# Minibinder mutations against a Myxococcales peptidase-domain protein

The target is a peptidase S24/S26A/S26B/S26C domain-containing protein from a Myxococcales bacterium. The site considered here combines a helical region near the end of the sequence shown with nearby loops and strands.

Target sequence: MLARLLKEGKPIRFFAQGRSMWPWIKAGDLVRIVPIDGPLRRGDVVLIERSPGDVLLHRLMEHQEGQLRLQGDHRNQDDGWFDRSQAIGKLAAIERKGRSIRISRFRALLLSRFLRRADGLLYRLRHFKVRR

Starting minibinder, 69 residues: DEAEEFFEYMMDLFEESVDAVVDDGNEERAEKLAKQILKELEEKEDDEELEDPIDFVKYLLKTFDEIIN

Here is the predicted structure of the unmutated complex.
Amino acid sequence: MLARLLKEGKPIRFFAQGRSMWPWIKAGDLVRIVPIDGPLRRGDVVLIERSPGDVLLHRLMEHQEGQLRLQGDHRNQDDGWFDRSQAIGKLAAIERKGRSIRISRFRALLLSRFLRRADGLLYRLRHFKVRR
Amino acid sequence: DEAEEFFEYMMDLFEESVDAVVDDGNEERAEKLAKQILKELEEKEDDEELEDPIDFVKYLLKTFDEIIN
Repeated sequence: MLARLLKEGKPIRFFAQGRSMWPWIKAGDLVRIVPIDGPLRRGDVVLIERSPGDVLLHRLMEHQEGQLRLQGDHRNQDDGWFDRSQAIGKLAAIERKGRSIRISRFRALLLSRFLRRADGLLYRLRHFKVRR
Repeated sequence: DEAEEFFEYMMDLFEESVDAVVDDGNEERAEKLAKQILKELEEKEDDEELEDPIDFVKYLLKTFDEIIN
């Protein structure tokens, strides 16, 4: 149903679930998804339909020759490559606790490097603790 | 630009706190660094664009504390 509305050119809203886009999108955030009406850029948050009723809302990491590589912001592995035709919408707004959250595509990409550095640091700490 | 430099600095401090425990066994220094990080984050809490990255660093400090204790 949601995919059909976007394919008809209508925006949708739903409450985010899970932690795959944490800390940029948190569980309980009200996300607004709009149809894609121009080029997608690295750092956009894209709604992909993997199969009917099976959707994924993750960040565009790479865009080549009609193929899109996506990854959740809190995921160590990307989701692989998807055909551009599977991209049915993109994130336009987030509302959290009654406030609008600005979407900073550039800053989200920049800070995702720190997520990976942080994961490595926490891995070291956990392995130190386990060894003790 | 300025936010990038700030969070790069925050990650440098967090890495130093991990190093203090892992390399030196110095939990006291790690605790001081964590308090410094929290203090510096409080100085940036007015900026709505930084809310999510600040939450990320706070998550790191909480996770660090949970692992140690």

All structures and effects described here are a model's predictions, unverified by measurement. Each mutant is made from, and compared with, the baseline, meaning the best design so far. The starting design has no reliably placed binding mode.

## p.Val22Pro

Binder Val22, in helix 1, has no assignable target partner. It would seem that proline leaves predicted affinity lower. The mutant's placement is also uncertain, but proline lacks a backbone amide hydrogen and may disturb the helix.

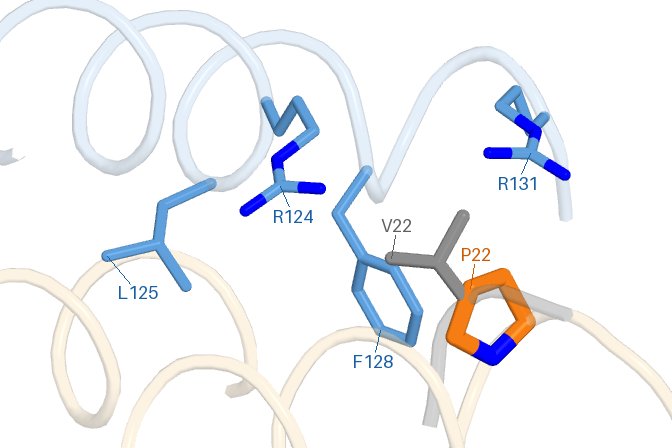
Binder p.Val22Pro, with the old side chain gray, the new one orange, and target Arg124, Leu125, Phe128 and Arg131 blue. Each close-up shows one of several predicted models, with close polar atoms joined by dashes; the text counts only contacts that most of the models share.

## p.Ile67Asn

Binder Ile67 lies near the end of helix 3, its contacts unresolved. With asparagine here, modelled affinity will probably decrease. No dependable pose emerges, though a polar amide may sacrifice useful hydrophobic surface.

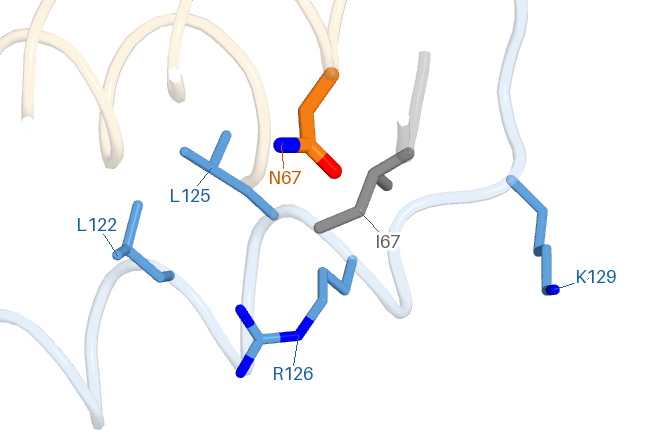
Binder p.Ile67Asn with target Leu122, Leu125, Arg126 and Lys129.

## p.Glu51Thr

Binder Glu51, in helix 3, has no established contact. Swapped into the baseline, the shorter, uncharged threonine does not appreciably alter predicted binding and is not kept. Docking stays uncertain, so the role of the charge cannot be read.

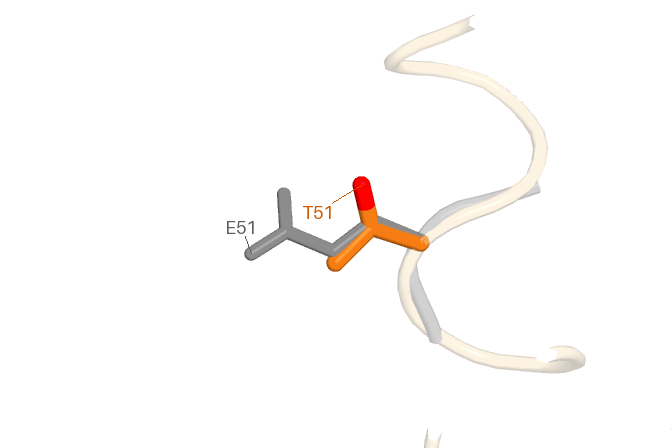
Binder p.Glu51Thr, with the old binder laid onto the new pose and no target residue close enough to draw.

## p.Val22Tyr

Binder Val22, still without a known partner, becomes a large aromatic residue. Predicted target engagement is reduced relative to the baseline. There are no trustworthy contacts to explain this, but the tyrosine and proline results together suggest that valine's compact shape and ordinary backbone suit the position.

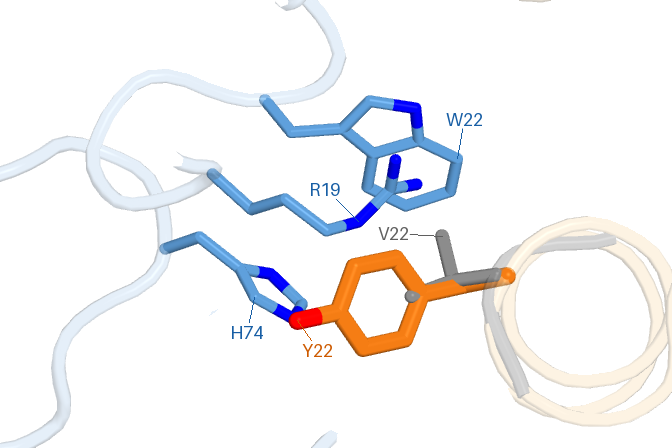
Binder p.Val22Tyr with target Arg19, Trp22 and His74, the old binder overlaid on the new pose.

## p.Glu15Trp

Binder Glu15 sits midway along helix 1, with undetermined contacts. Tryptophan is predicted to be detrimental to binding. The complex remains poorly defined, and either lost charge or added bulk could be responsible.

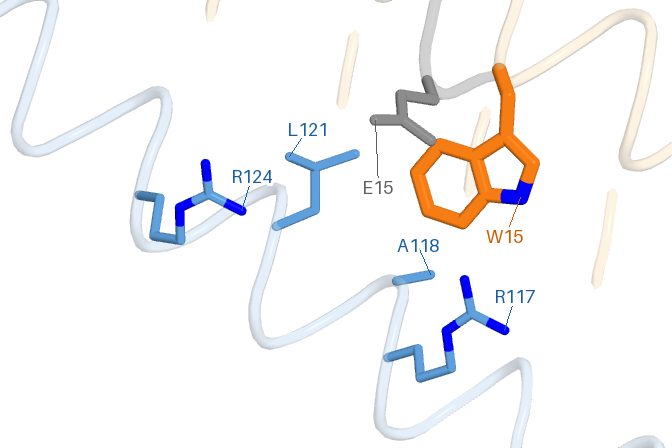
Binder p.Glu15Trp with target Arg117, Ala118, Leu121 and Arg124.

## p.Phe14Ile

Binder Phe14, also in helix 1, cannot yet be matched to a target residue. Following mutation to isoleucine, the modelled complex shows impaired binding. Its geometry is unsettled, but a smaller, beta-branched side chain may fill space less well than the ring.

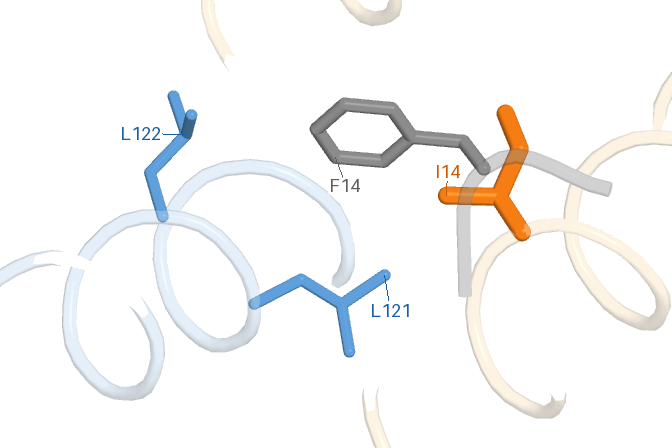
Binder p.Phe14Ile with target Leu121 and Leu122.

## p.Glu15Phe

Binder Glu15, its partners still unknown, becomes phenylalanine. This would seem to leave computed affinity lower, again without a credible pose. Both aromatic replacements lose ground, hinting that a flexible, acidic side chain is preferable here.

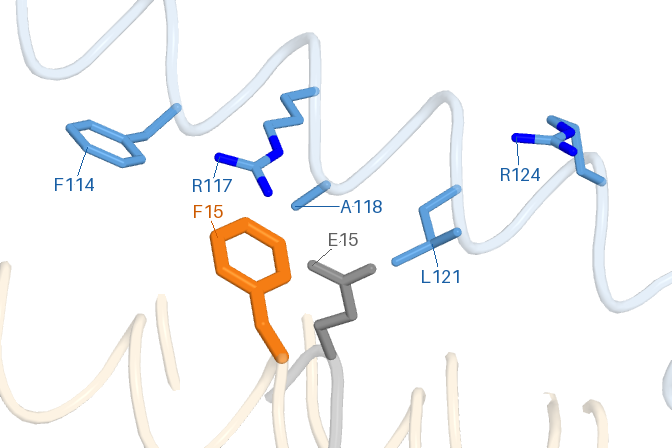
Binder p.Glu15Phe with target Phe114, Arg117, Ala118, Leu121 and Arg124.

## p.Glu8Asn

Binder Glu8, in helix 1, has no defined target contact. With asparagine in its place, affinity is expected to decrease. The model offers no reliable interface, but asparagine both removes a charge and favors helices less, and either could matter.

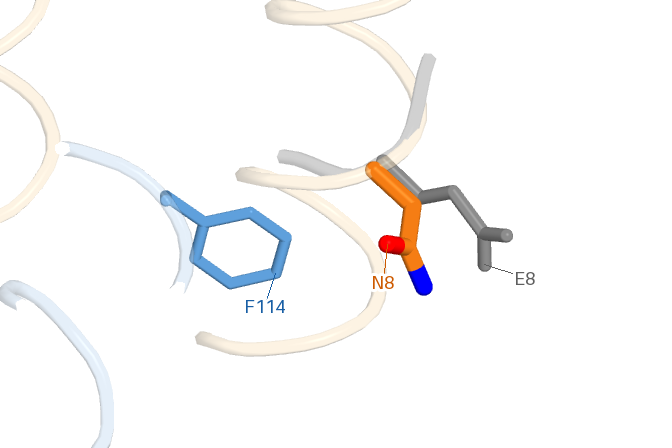
Binder p.Glu8Asn with target Phe114, the old binder overlaid on the new pose.

## p.Asp19Pro

Binder Asp19 is another helix 1 acid with unresolved contacts. Placed in the baseline, proline impairs predicted binding. The pose stays doubtful, leaving helix distortion and charge loss as possible causes.

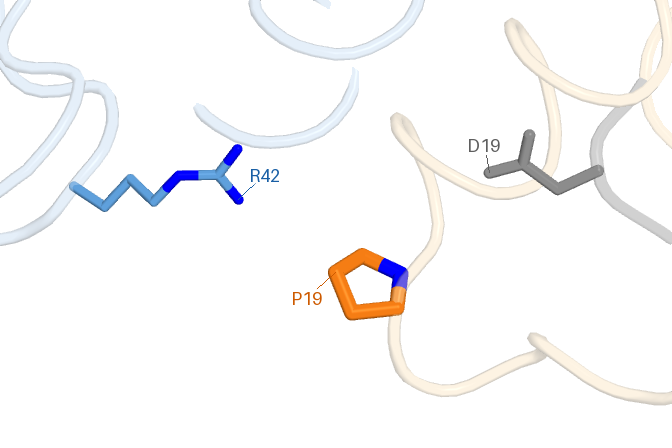
Binder p.Asp19Pro with target Arg42, the old binder overlaid on the new pose.

## p.Asp23Glu

Binder Asp23, late in helix 1 and without an assigned partner, is lengthened by one methylene. Predicted engagement is comparable to the baseline. Glu23 forms a salt bridge with target Arg124, but retaining the same charge apparently offers little advantage, and aspartate stays.

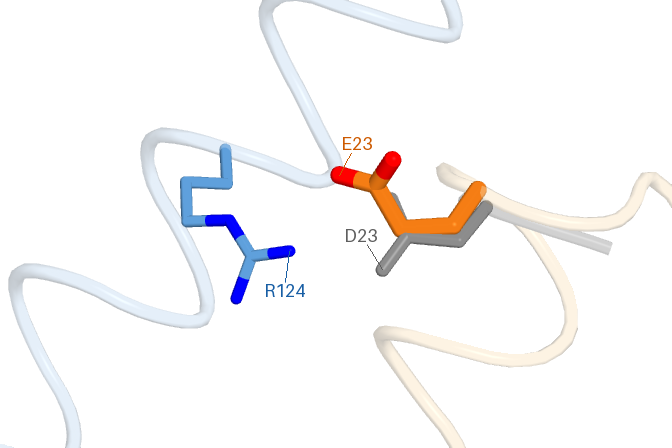
Binder p.Asp23Glu with target Arg124.

## p.Thr63Tyr

Binder Thr63, in helix 3, has no contact that can be trusted. Tyrosine is likely detrimental to modelled binding. The mutant also lacks a clear placement, so crowding by the ring is only a guess.

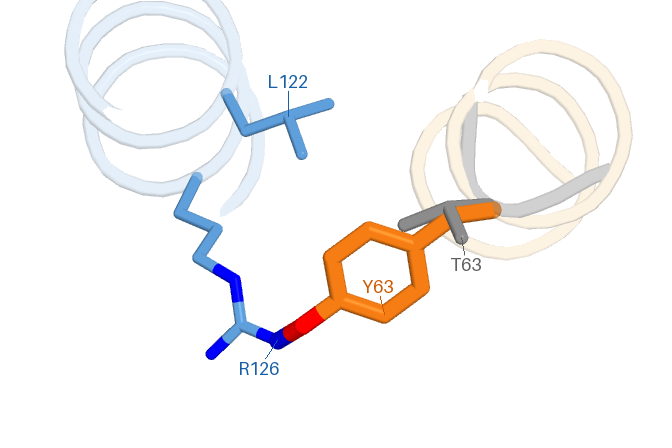
Binder p.Thr63Tyr with target Leu122 and Arg126, the old binder overlaid on the new pose.

## p.Ile68Met

Binder Ile68 lies at the end of helix 3, with no known partner. Following mutation to methionine, the complex shows improved predicted binding, and this mutant becomes the baseline.

The binder now has a defined pose. Met68 rests against target Leu125 and makes a backbone hydrogen bond to target Lys129. Its flexible, unbranched side chain may reach the leucine more easily. Any effect on the backbone bond is presumably indirect.

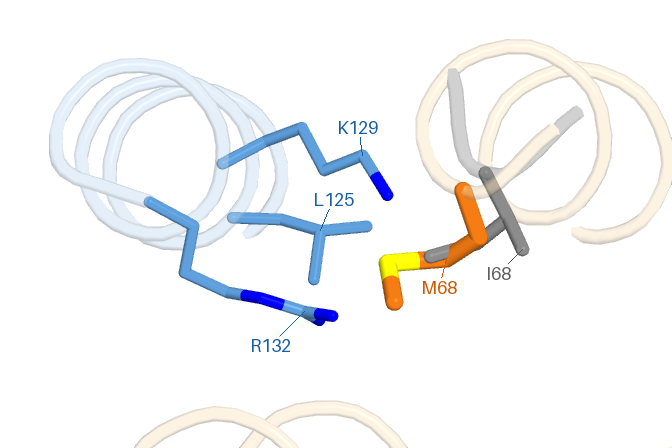
Binder p.Ile68Met with target Leu125, Lys129 and Arg132.

## p.Leu60Met

Binder Leu60, in helix 3, sits against target Ala118. Methionine would seem to leave predicted affinity lower. The pose becomes uncertain again, suggesting that leucine's branched shape fits over the small alanine better than a flexible chain does.

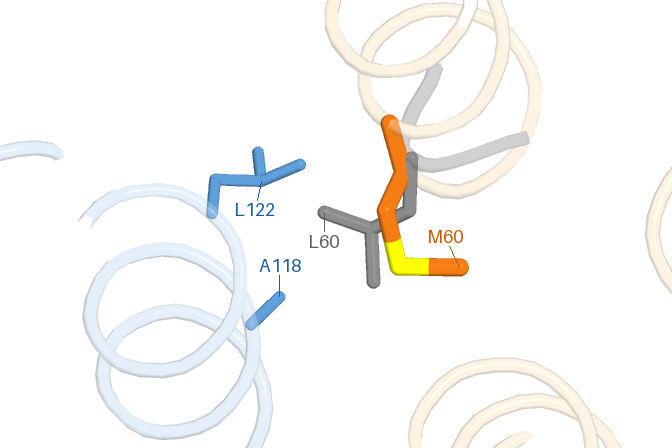
Binder p.Leu60Met with target Ala118 and Leu122.

## p.Pro53Val

Binder Pro53, early in helix 3, touches the target loop residue Trp24. With valine here, affinity is expected to increase greatly, and the mutation joins p.Ile68Met in the baseline.

Val53 still touches Trp24, while contacts shift elsewhere. Binder Phe7 now meets target Trp24, and binder Val18 meets target Leu121. Binder Glu51 switches its salt bridge from target Arg99 to Lys26, and binder Phe56 leaves target Phe114. Replacing proline may regularize helix 3 while preserving a nonpolar contact, allowing helix 1 to settle closer as well.

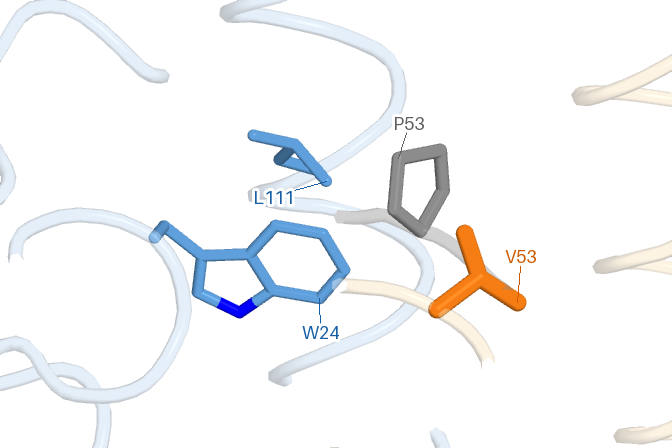
Binder p.Pro53Val with target Trp24 and Leu111.

## p.Ile67Leu

In the current baseline, binder Ile67 lies against target Leu125, Arg126 and Lys129. Swapping in leucine impairs predicted binding. Leu67 touches the same residues, so the contacts do not explain the loss. Since asparagine also fares worse, isoleucine's particular shape may matter beyond its hydrophobicity.

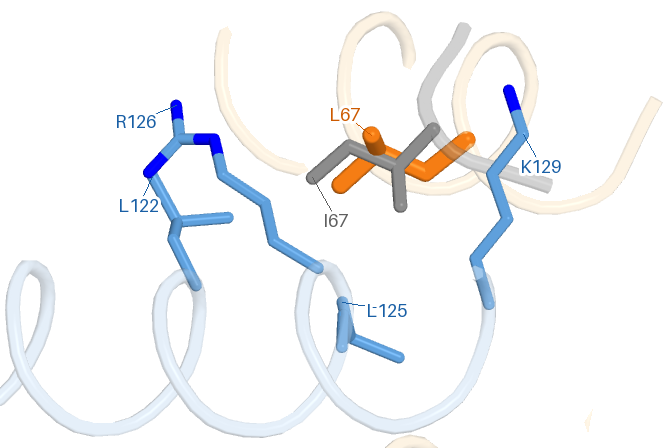
Binder p.Ile67Leu with target Leu122, Leu125, Arg126 and Lys129.

## p.Asp52Val

Binder Asp52, in helix 3, nestles against target Pro23 and Trp24 and forms salt bridges with target Lys26 and Arg96. With valine, predicted engagement is greatly reduced relative to the baseline.

Val52 keeps the packing but loses both bridges. Binder Phe7, Val18 and Glu51 also lose their respective contacts with target Trp24, Leu121 and Lys26. New contacts, from binder Glu4 to target Arg113 and from binder Phe7 and Phe56 to target Leu111, do not compensate. The carboxylate probably holds the binder in register against this basic patch.

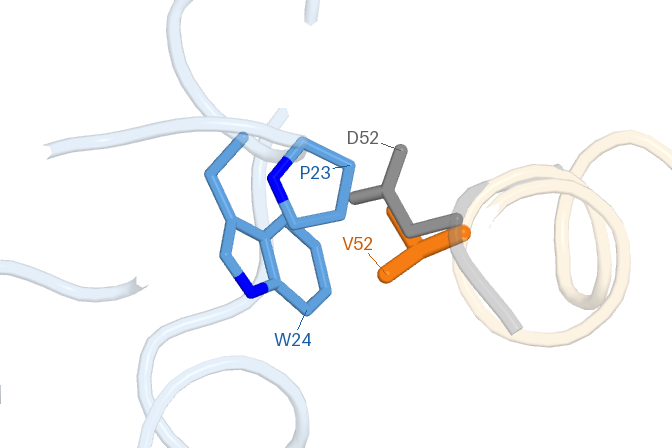
Binder p.Asp52Val with target Pro23 and Trp24, the old binder overlaid on the new pose.

## p.Ala3Phe

Binder Ala3, at the start of helix 1, makes no persistent target contact. Phenylalanine is predicted to be beneficial for binding and is carried forward.

Phe3 reaches target Trp24, Arg107, Leu110 and Leu111. Binder Phe7 also gains target Leu111, and binder Glu51 regains its bridge to target Arg99. The ring probably covers a largely hydrophobic patch between loop and helix that alanine is too short to reach.

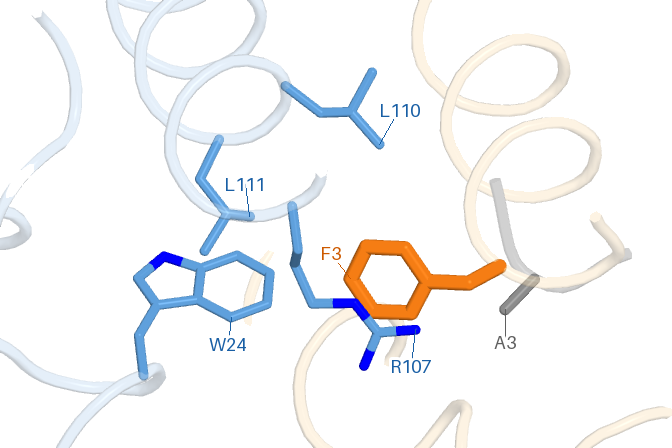
Binder p.Ala3Phe with target Trp24, Arg107, Leu110 and Leu111.

## p.Ala3Phe, p.Pro53Val and p.Ile68Met together

The best design carries these three mutations. Its predicted binding is far better than the starting design's, and its interface is modelled with confidence.

Final sequence: DEFEEFFEYMMDLFEESVDAVVDDGNEERAEKLAKQILKELEEKEDDEELEDVIDFVKYLLKTFDEIMN

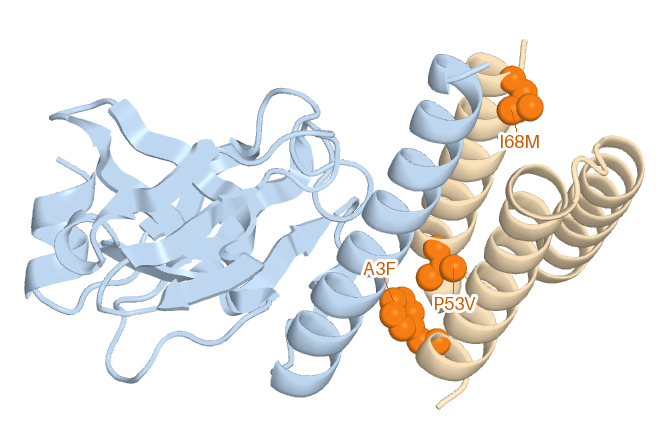
The whole final complex, with the target pale blue, the binder pale orange and the side chains that differ from the start as orange spheres.

## What the target wants from a binder

The predictions favor a long hydrophobic face bordered by acids. Around target Trp24, they favor an aromatic ring at binder position 3 and valine over proline at 53, alongside binder Phe7 and Phe56. Along the target's helical region, binder Leu60 covers Ala118, Phe14 covers Leu121 and Leu122, and Val22, Ile67 and Met68 gather around Leu125.

Among the binder's acids, Asp52 has the strongest support, pairing with target Lys26 and Arg96. Binder Asp12 and Glu15 pair with target Arg117, and binder Asp19 and Asp23 with target Arg124. Threonine at 51 and glutamate at 23 appear tolerated, though both are tested only in the starting design.

The predictions argue against removing the charge at 52, putting proline at 19 or 22, adding aromatic bulk at 15, 22 or 63, and using asparagine at 8 or 67. Even conservative hydrophobic swaps at 14, 60 and 67 lower predicted binding, so phenylalanine, leucine and isoleucine, respectively, remain the favored side chains there.